A Nanobody Against an Archaeal Biotin Ligase: A Worked Example

The target was biotin–[acetyl-CoA-carboxylase] ligase from an archaeon, an enzyme that attaches biotin to a partner protein. The binder was a nanobody, a single antibody domain that makes most of its contacts through three loops, CDR1 to CDR3. Everything said here about structure and binding was computed, and none of it was measured in a laboratory. Residues are numbered sequentially along each chain.

Target sequence: MKFEIRRYKEVESTNDVAKELAMEGASEGTTVIAEKQTKGRGRYGKQWISPEGGVYLSIVLRPKIDPEESPKITFIAGVAVAKAIRELYNIDAKIKWPNDVLIREKKVCGILTEIKVTDLVNFVILGIGINANVKVEEFPREIREGATSLMKEVGKEIDIDKLIDKVLKNIEFYYSIFKKDGFDRILQEWSKLSATLWRKVRITTKSGTVEGTAIGIDKNGSLIVETSERKIERVIAGECFHL

Starting nanobody: QVQLVESGGGLVQAGDSLRLSCAASGRTDSIYFMAWFRQAPGKEREFVAAILWSFDVTYYADSVRGRFTISKDNAKNTVNLRMNSLKSEDTAIYYCAALEFTLRKGLPIEEIYLYWGQGTQVTVSS

Modelled complex:
């Protein structure tokens, strides 16, 4: 896969720009990068705060997968970003299921995948937001305490272009492994980087709350939770809170 | 079906060491994790240690890190918990658990089985 970079100073959302390009036939690897987003999105209608200094990018992917396999793309991105941070800055970046990268329990990266389905997955928009040189103290009060930035953790301004290059190279690497050999190696790497496995968790889903110990990830990326009743529950999607 | 049998519990004094073993028998080819939990009287069951079977990746609760070591013996399908520098707070029934994922050919979803042993008592006297 070859990346074709489309750079913008400001957009509403890089996912929206990438989706429009994909609807117009943009090839796999078309990558939208913006310096700022005015309507950045997180999961479940939440906002991703996107001031200048962060990394905001979206990649058009065209994997030959069924819709229920789309969470696997989120796992690829999590591994790619966590490894990039570890390799560039020697910082213990970990992944919170399903789509967050943490440093010392604070969110530094959010990942949002969106899909277009006809009969099969037509395309995936892989959105990645990284708090690179952002001032987290200027974030809304509600999210400030749970957030960090690479600049804060490294102690100096970081080279954004070097970070983007490393993230994209890691995505290419793990995406090609996924296409050739399937999800198992991605899951292996994810497990080594997990902040969630063997932790007490509460997960809010559309149907309610699941609480217990995270004990595994299944072949499609669902979280396996052992509840207090010596039972297991398989959670396909939800908002995970580490307890 | 997997069956788990714990052994090695007993009464020891604070500062002592103890080794627990958990032998898995039956259909063990698809074991993904093996783990130890413990439950003290009047308290909730808590995680102690786990091992990712295929890759020897280990996990520990903060309360035991540095004192306890989980290891495996693939030839015997056995997981061991070596407990050093025992404290009275370590007194509990220790349970072995095994998580098995089985993917049958032609099925779209993994079958997931969680097995528990009957437990072994560890008592640490001061």
């Amino acid at each position: 896969m070859k990346f074709e970079i489309r750079r913008y100073k400001e957009v509403e959302s890089t996912n929206d720009v990438a989706k429009e390009l994909a609807m117009e036939g943009a090839s796999e690897g078309t990558t939208v990068i913006a310096e700022k987003q005015t309507k950045g999105r997180g999961r479940y209608g939440k906002q991703w705060i996107s001031p200048e200094g962060g990394v905001y990018l979206s990649i058009v992917l065209r994997p030959k997968i069924d819709p229920e396999e789309s969470p696997k793309i989120t796992f690829i991105a999590g591994v790619a970003v966590a490894k990039a941070i570890r390799e560039l800055y020697n910082i213990d970046a970990k992944i919170k299921w399903p789509n967050d990268v943490l440093i010392r329990e604070k969110k530094v990266c959010g990942i949002l995948t969106e899909i277009k389905v006809t009969d099969l997955v037509n395309f995936v928009i892989l959105g990645i937001g990284i708090n690179a040189n952002v001032k987290v103290e200027e974030f809304p009060r509600e999210i400030r305490e749970g957030a960090t930035s690479l600049m804060k953790e490294v102690g100096k301004e970081i080279d954004i272009d070097k970070l983007i290059d490393k993230v994209l190279k890691n995505i290419e690497f793990y995406y090609s492994i996924f296409k050739k050999d399937g999800f198992d190696r991605i899951l292996q790497e994810w497990s080594k980087l997990s902040a969630t496995l063997w932790r007490k968790v509460r997960i809010t889903t559309k149907s309610g709350t699941v609480e217990g110990t995270a004990i595994g990830i299944d072949k499609n990326g669902s979280l396996i939770v052992e509840t207090s009743e010596r039972k297991i529950e398989r959670v396909i999607a939800g908002e995970c809170f580490h307890l | 079906q997997v069956q788990l049998v714990e052994s090695g519990g007993g009464l020891v004094q604070a500062g002592d060491s103890l080794r627990l073993s958990c032998a898995a028998s039956g259909r063990t080819d698809s074991i993904y994790f093996m783990a130890w939990f413990r439950q003290a009287p009047g308290k909730e069951r808590e995680f102690v240690a786990a091992i990712l079977w295929s890759f020897d990746v280990t996990y520990y609760a903060d309360s035991v890190r540095g004192r306890f070591t989980i290891s495996k013996d693939n030839a015997k399908n056995t997981v061991n918990l070596r407990m050093n520098s025992l404290k009275s707070e370590d007194t509990a029934i220790y349970y072995c658990a095994a998580l098995e994922f089985t993917l049958r050919k032609g099925l779209p979803i993994e079958e997931i089985y969680l097995y528990w042993g009957q437990g072994t008592q560890v008592t640490v006297s001061s």

In its modelled pose, the starting design was centred on the target's Trp198. Binder residues Phe33 and Ala35 in CDR1, Ala50 and Tyr59 in CDR2, and Phe37 and Phe47 in the framework all packed against that ring. CDR3 covered a neighbouring, largely greasy surface: Leu99 and Leu114 met the target's Ile215, Phe101 met Ile217 and Asp218, and Ile112 met Ile224 and Arg234. Charge pairs lay at the edge, binder Glu44 with target Lys200 and binder Arg45 with target Glu226.

The first candidate carried F101V, in CDR3, and the swap was expected to hurt binding. Phe101 had packed on the target's Ile217 and Asp218, whereas Val101 held no steady contact, and Leu114 lost its touch on Ile215. The smaller side chain was probably too short to fill the same space. The starting design remained the running best.

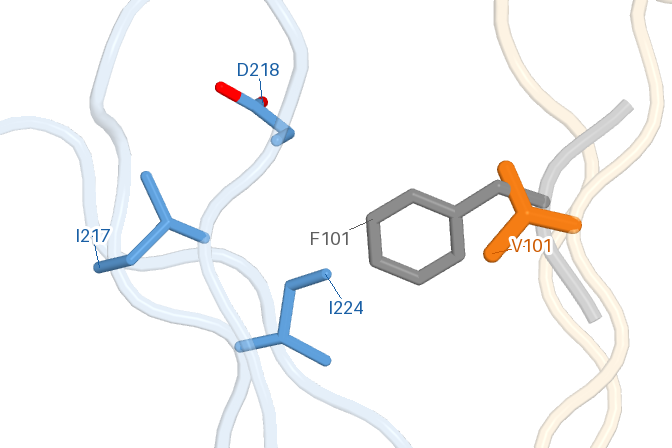
Close-up of F101V, with the old side chain in gray, the new one in orange and target residues Ile217, Asp218 and Ile224 in blue. These views use one predicted model apiece and draw its polar contacts as dashes; the text counts only contacts that most of the models share.

The next candidate joined A50P in CDR2 to F101R in CDR3. Together they were expected to hurt badly, and the starting design was kept. Ala50 had sat against Trp198 and Phe101 against Ile217 and Asp218. The model gave no trustworthy placement for the new complex, so its contacts cannot be read, nor can the damage be assigned to either swap.

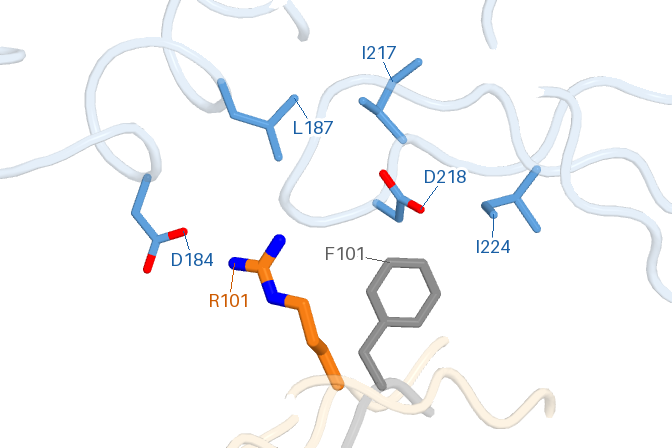
Close-up of F101R, with target residues Asp184, Leu187, Ile217, Asp218 and Ile224.

I109R followed, again in CDR3. A large loss was predicted, so the running best did not change. Ile109 had packed on the target's Arg234. An arginine there would bring a second positive charge towards the first, a likely source of trouble, although the predicted pose was too uncertain to show it.

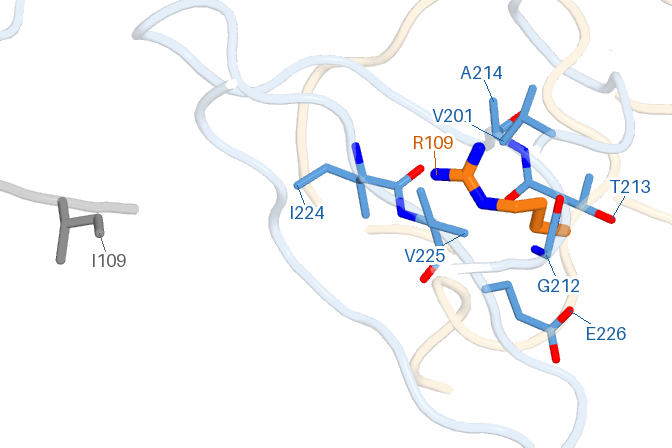
Close-up of I109R, laid onto the earlier design's pose, with target residues including Val201, Ile224, Val225 and Glu226.

Two CDR2 swaps, F55E/Y59K, made up the following candidate. The pair was expected to hurt, and it was set aside. On paper the contacts looked richer: Glu55 still packed on the target's Gln188 and added a salt bridge with Lys192, while Lys59 still packed on Trp198 and its side chain hydrogen-bonded to the backbone of Ser191 and Ser194. Those contacts do not explain the loss, and the two swaps were not separated.

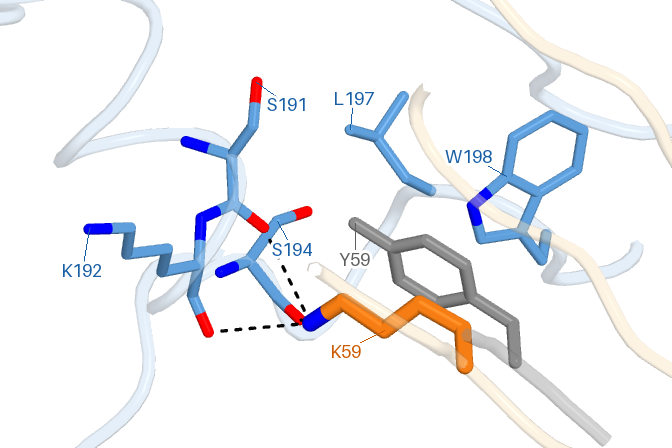
Close-up of Y59K, with target residues Ser191, Lys192, Ser194, Leu197 and Trp198.

A35I/F101K came next, one swap in CDR1 and one in CDR3. The combination was expected neither to help nor to hurt noticeably, and the starting design stayed in place. Ile35 kept the packing on Trp198, but Lys101 lost the steady contacts Phe101 had made with Ile217 and Asp218. Glu110 also lost its side-chain hydrogen bond to the backbone of the target's Lys219. Why these losses cost so little is unclear; one swap may have offset the other.

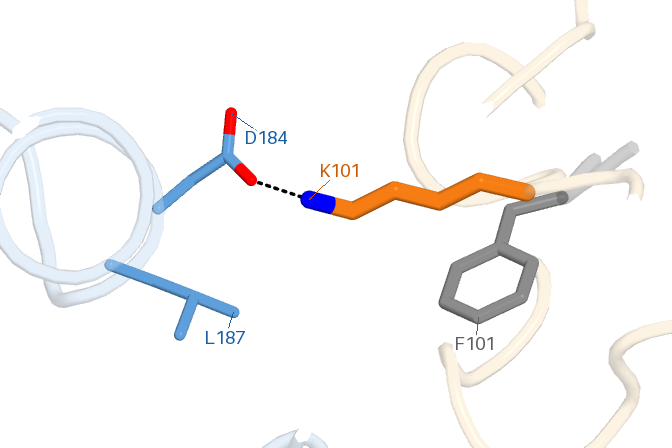
Close-up of F101K, with the old binder laid onto the new pose and target residues Asp184 and Leu187.

The candidate after that combined D56G in CDR2 with I109L in CDR3. This pair was expected to help, and it became the running best. The contacts offer little explanation. Residue 56 touched nothing steadily before or after, and Leu109 gave up the packing on Arg234. Elsewhere Tyr32 gained contact with the target's Gly216, while Glu110, Leu114 and Trp116 each lost one. Neither swap can be given the credit alone.

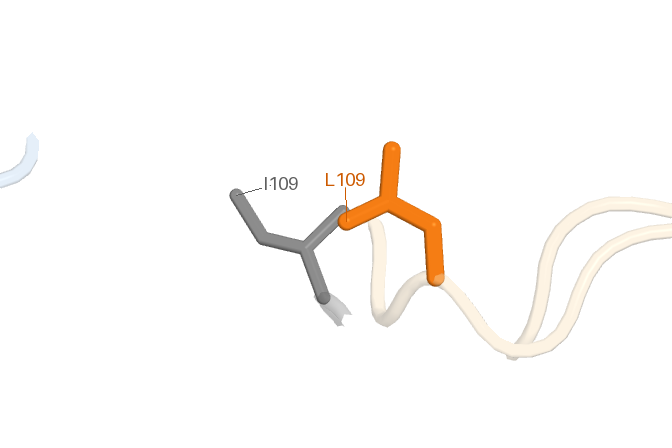
Close-up of I109L, with the old binder laid onto the new pose and no target residue close enough to be drawn.

L99H was then made on that new background, in CDR3. It was expected to hurt severely and was not carried forward. Leu99 had packed on the target's Ile215; His99 touched both Ile215 and Trp198. Yet Arg45 lost its salt bridge with Glu226, and Ile112 its contact with Arg234. A more polar ring probably suited this greasy spot less well, even though it made contact.

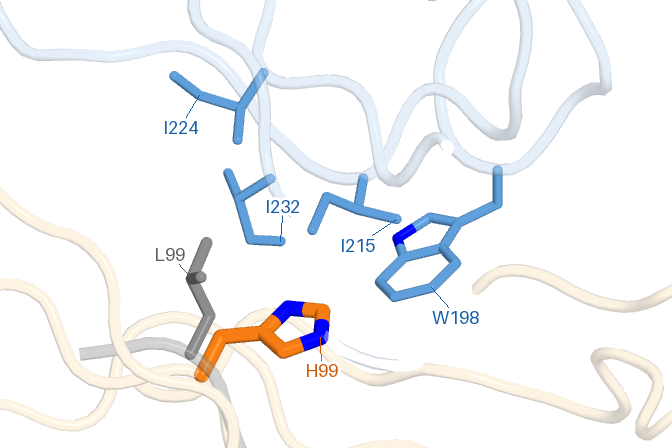
Close-up of L99H, with target residues Trp198, Ile215, Ile224 and Ile232.

In CDR2, A50F was tried by itself. The prediction was a heavy loss, leaving the D56G/I109L design in front. Ala50 had rested against Trp198, and no reliable pose emerged with phenylalanine in its place. The likeliest reason is size, since a small side chain had been replaced by a bulky one in the middle of the interface.

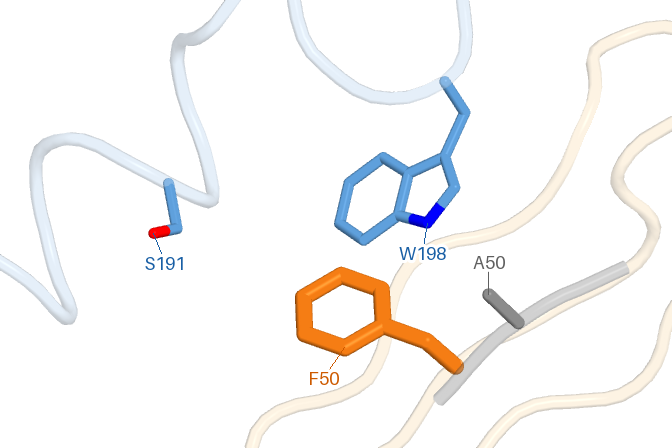
Close-up of A50F, with target residues Ser191 and Trp198.

Y59V, also in CDR2, was expected to hurt, and the running best was unchanged. Tyr59 had packed on the target's Leu197 and Trp198, and its side chain had hydrogen-bonded to the backbone of Ser191. Val59 kept only the Trp198 contact. Valine has no polar group with which to replace that hydrogen bond, which probably accounts for part of the loss.

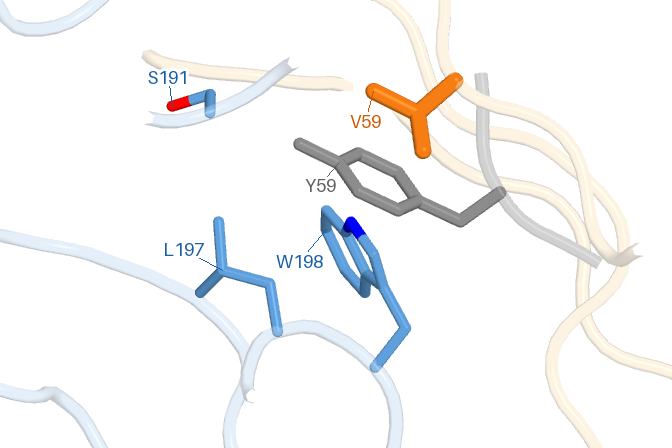
Close-up of Y59V, with target residues Ser191, Leu197 and Trp198.

Attention returned to CDR3 with L114R. It was expected to hurt greatly, and it was dropped. Leu114 had packed on the target's Ile232. With arginine the model found no dependable pose, perhaps because a charged side chain is poorly suited to a greasy neighbour.

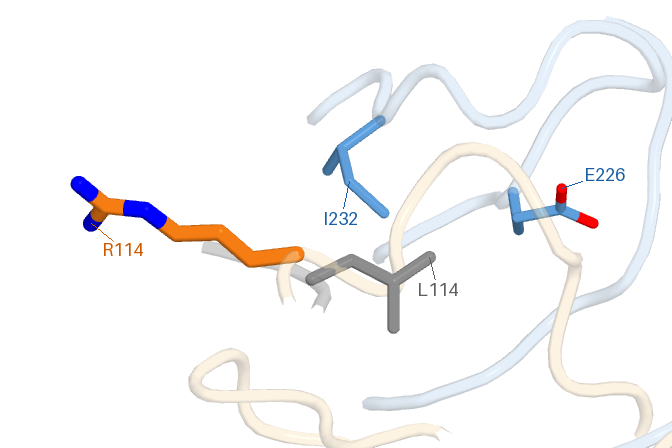
Close-up of L114R, laid onto the earlier design's pose, with target residues Glu226 and Ile232.

Position 99 was tested again, this time with L99F. The swap was expected to hurt, though less than histidine had, and leucine was retained. Phe99 packed on Ile215 just as Leu99 had, so the listed contacts do not account for the result. The ring's extra bulk may have been a poor fit.

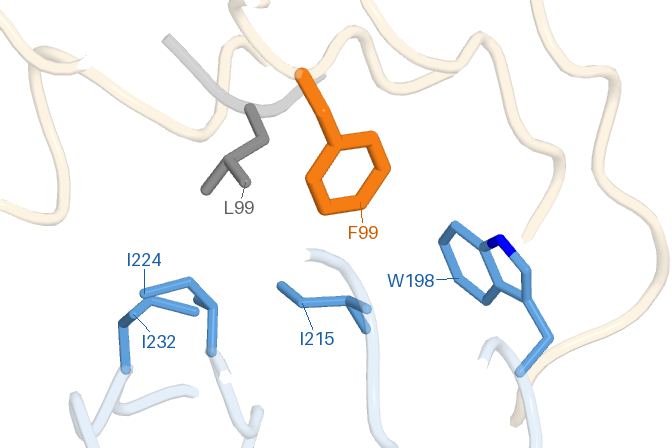
Close-up of L99F, with target residues Trp198, Ile215, Ile224 and Ile232.

Another CDR3 candidate carried I112R, and it was expected to hurt very much. The running best stood. Ile112 had packed on the target's Ile224, Ile232 and Arg234. Arginine would place a charge among the isoleucines and beside a like charge, a plausible reason that no trustworthy pose appeared.

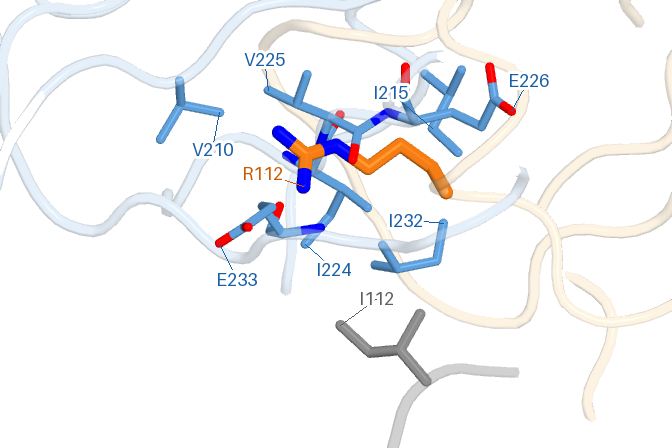
Close-up of I112R, laid onto the earlier design's pose, with target residues including Ile224, Glu226, Ile232 and Glu233.

V57I, in CDR2, was expected to help and was carried forward as the running best. Val57 had packed on the target's Lys192; Ile57 kept that contact and added Ser191. The slightly larger nonpolar side chain probably covered more of the surface.

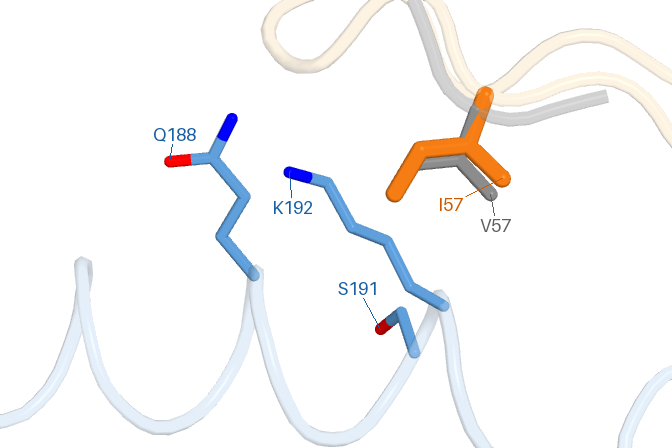
Close-up of V57I, with target residues Gln188, Ser191 and Lys192.

F33S, in CDR1, was made on that design. It too was expected to help, and it replaced the running best. Phe33 had packed on Trp198 and Ile215, while Ser33 made only marginal contact with them. In the new pose, however, Leu114 packed on Ile215 and Glu226, and Trp116 packed on Glu226. Removing the bulky ring may have let these neighbours settle closer.

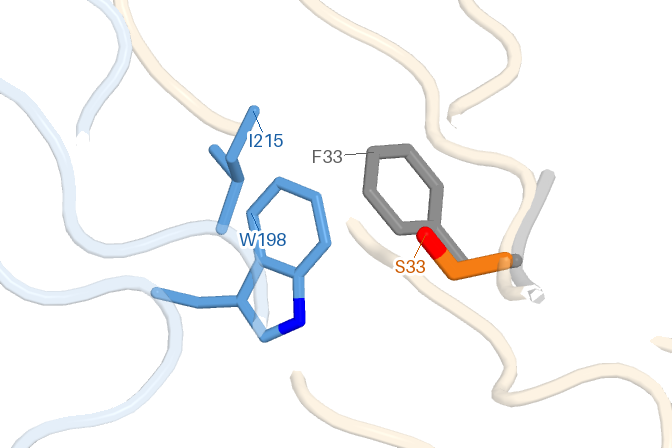
Close-up of F33S, with target residues Trp198 and Ile215.

That candidate was the overall best, carrying F33S, D56G, V57I and I109L, and it was expected to bind far better than the starting design.

Final nanobody: QVQLVESGGGLVQAGDSLRLSCAASGRTDSIYSMAWFRQAPGKEREFVAAILWSFGITYYADSVRGRFTISKDNAKNTVNLRMNSLKSEDTAIYYCAALEFTLRKGLPLEEIYLYWGQGTQVTVSS

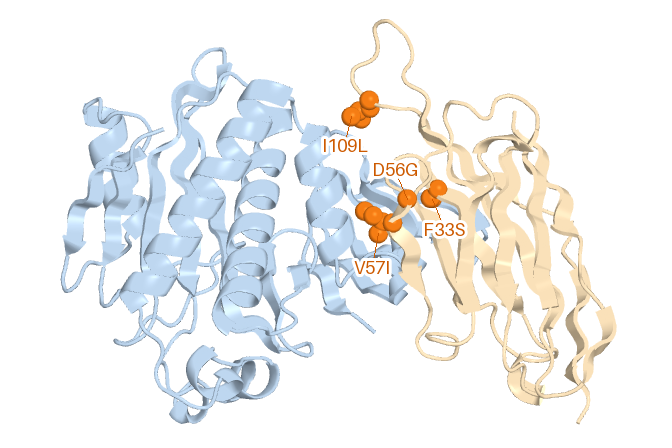
The whole final complex, with the target in pale blue, the binder in pale orange and the side chains that differ from the start as orange spheres.

The predictions favor a binder built around the target's Trp198 and the isoleucines beside it. Position 50 should stay small: phenylalanine was predicted to be very costly, and proline fared badly in a pair. Position 59 favors tyrosine, which combines packing with a hydrogen bond to the backbone of Ser191. Position 57 favors isoleucine over valine, and position 33 favors serine over phenylalanine. In CDR3, positions 99, 112 and 114 call for nonpolar side chains, with leucine preferred to both histidine and phenylalanine at 99. Arginine is best avoided at 109, 112 and 114. Leucine at 109 and glycine at 56 did well together, but their separate worth is unknown. At 101, phenylalanine is preferred to valine, while lysine was tolerated alongside A35I, so the need for an aromatic ring there is less certain. The charge pairs of Glu44 with Lys200 and Arg45 with Glu226 persisted in the final model and seem worth keeping, though no swap tested either binder residue directly.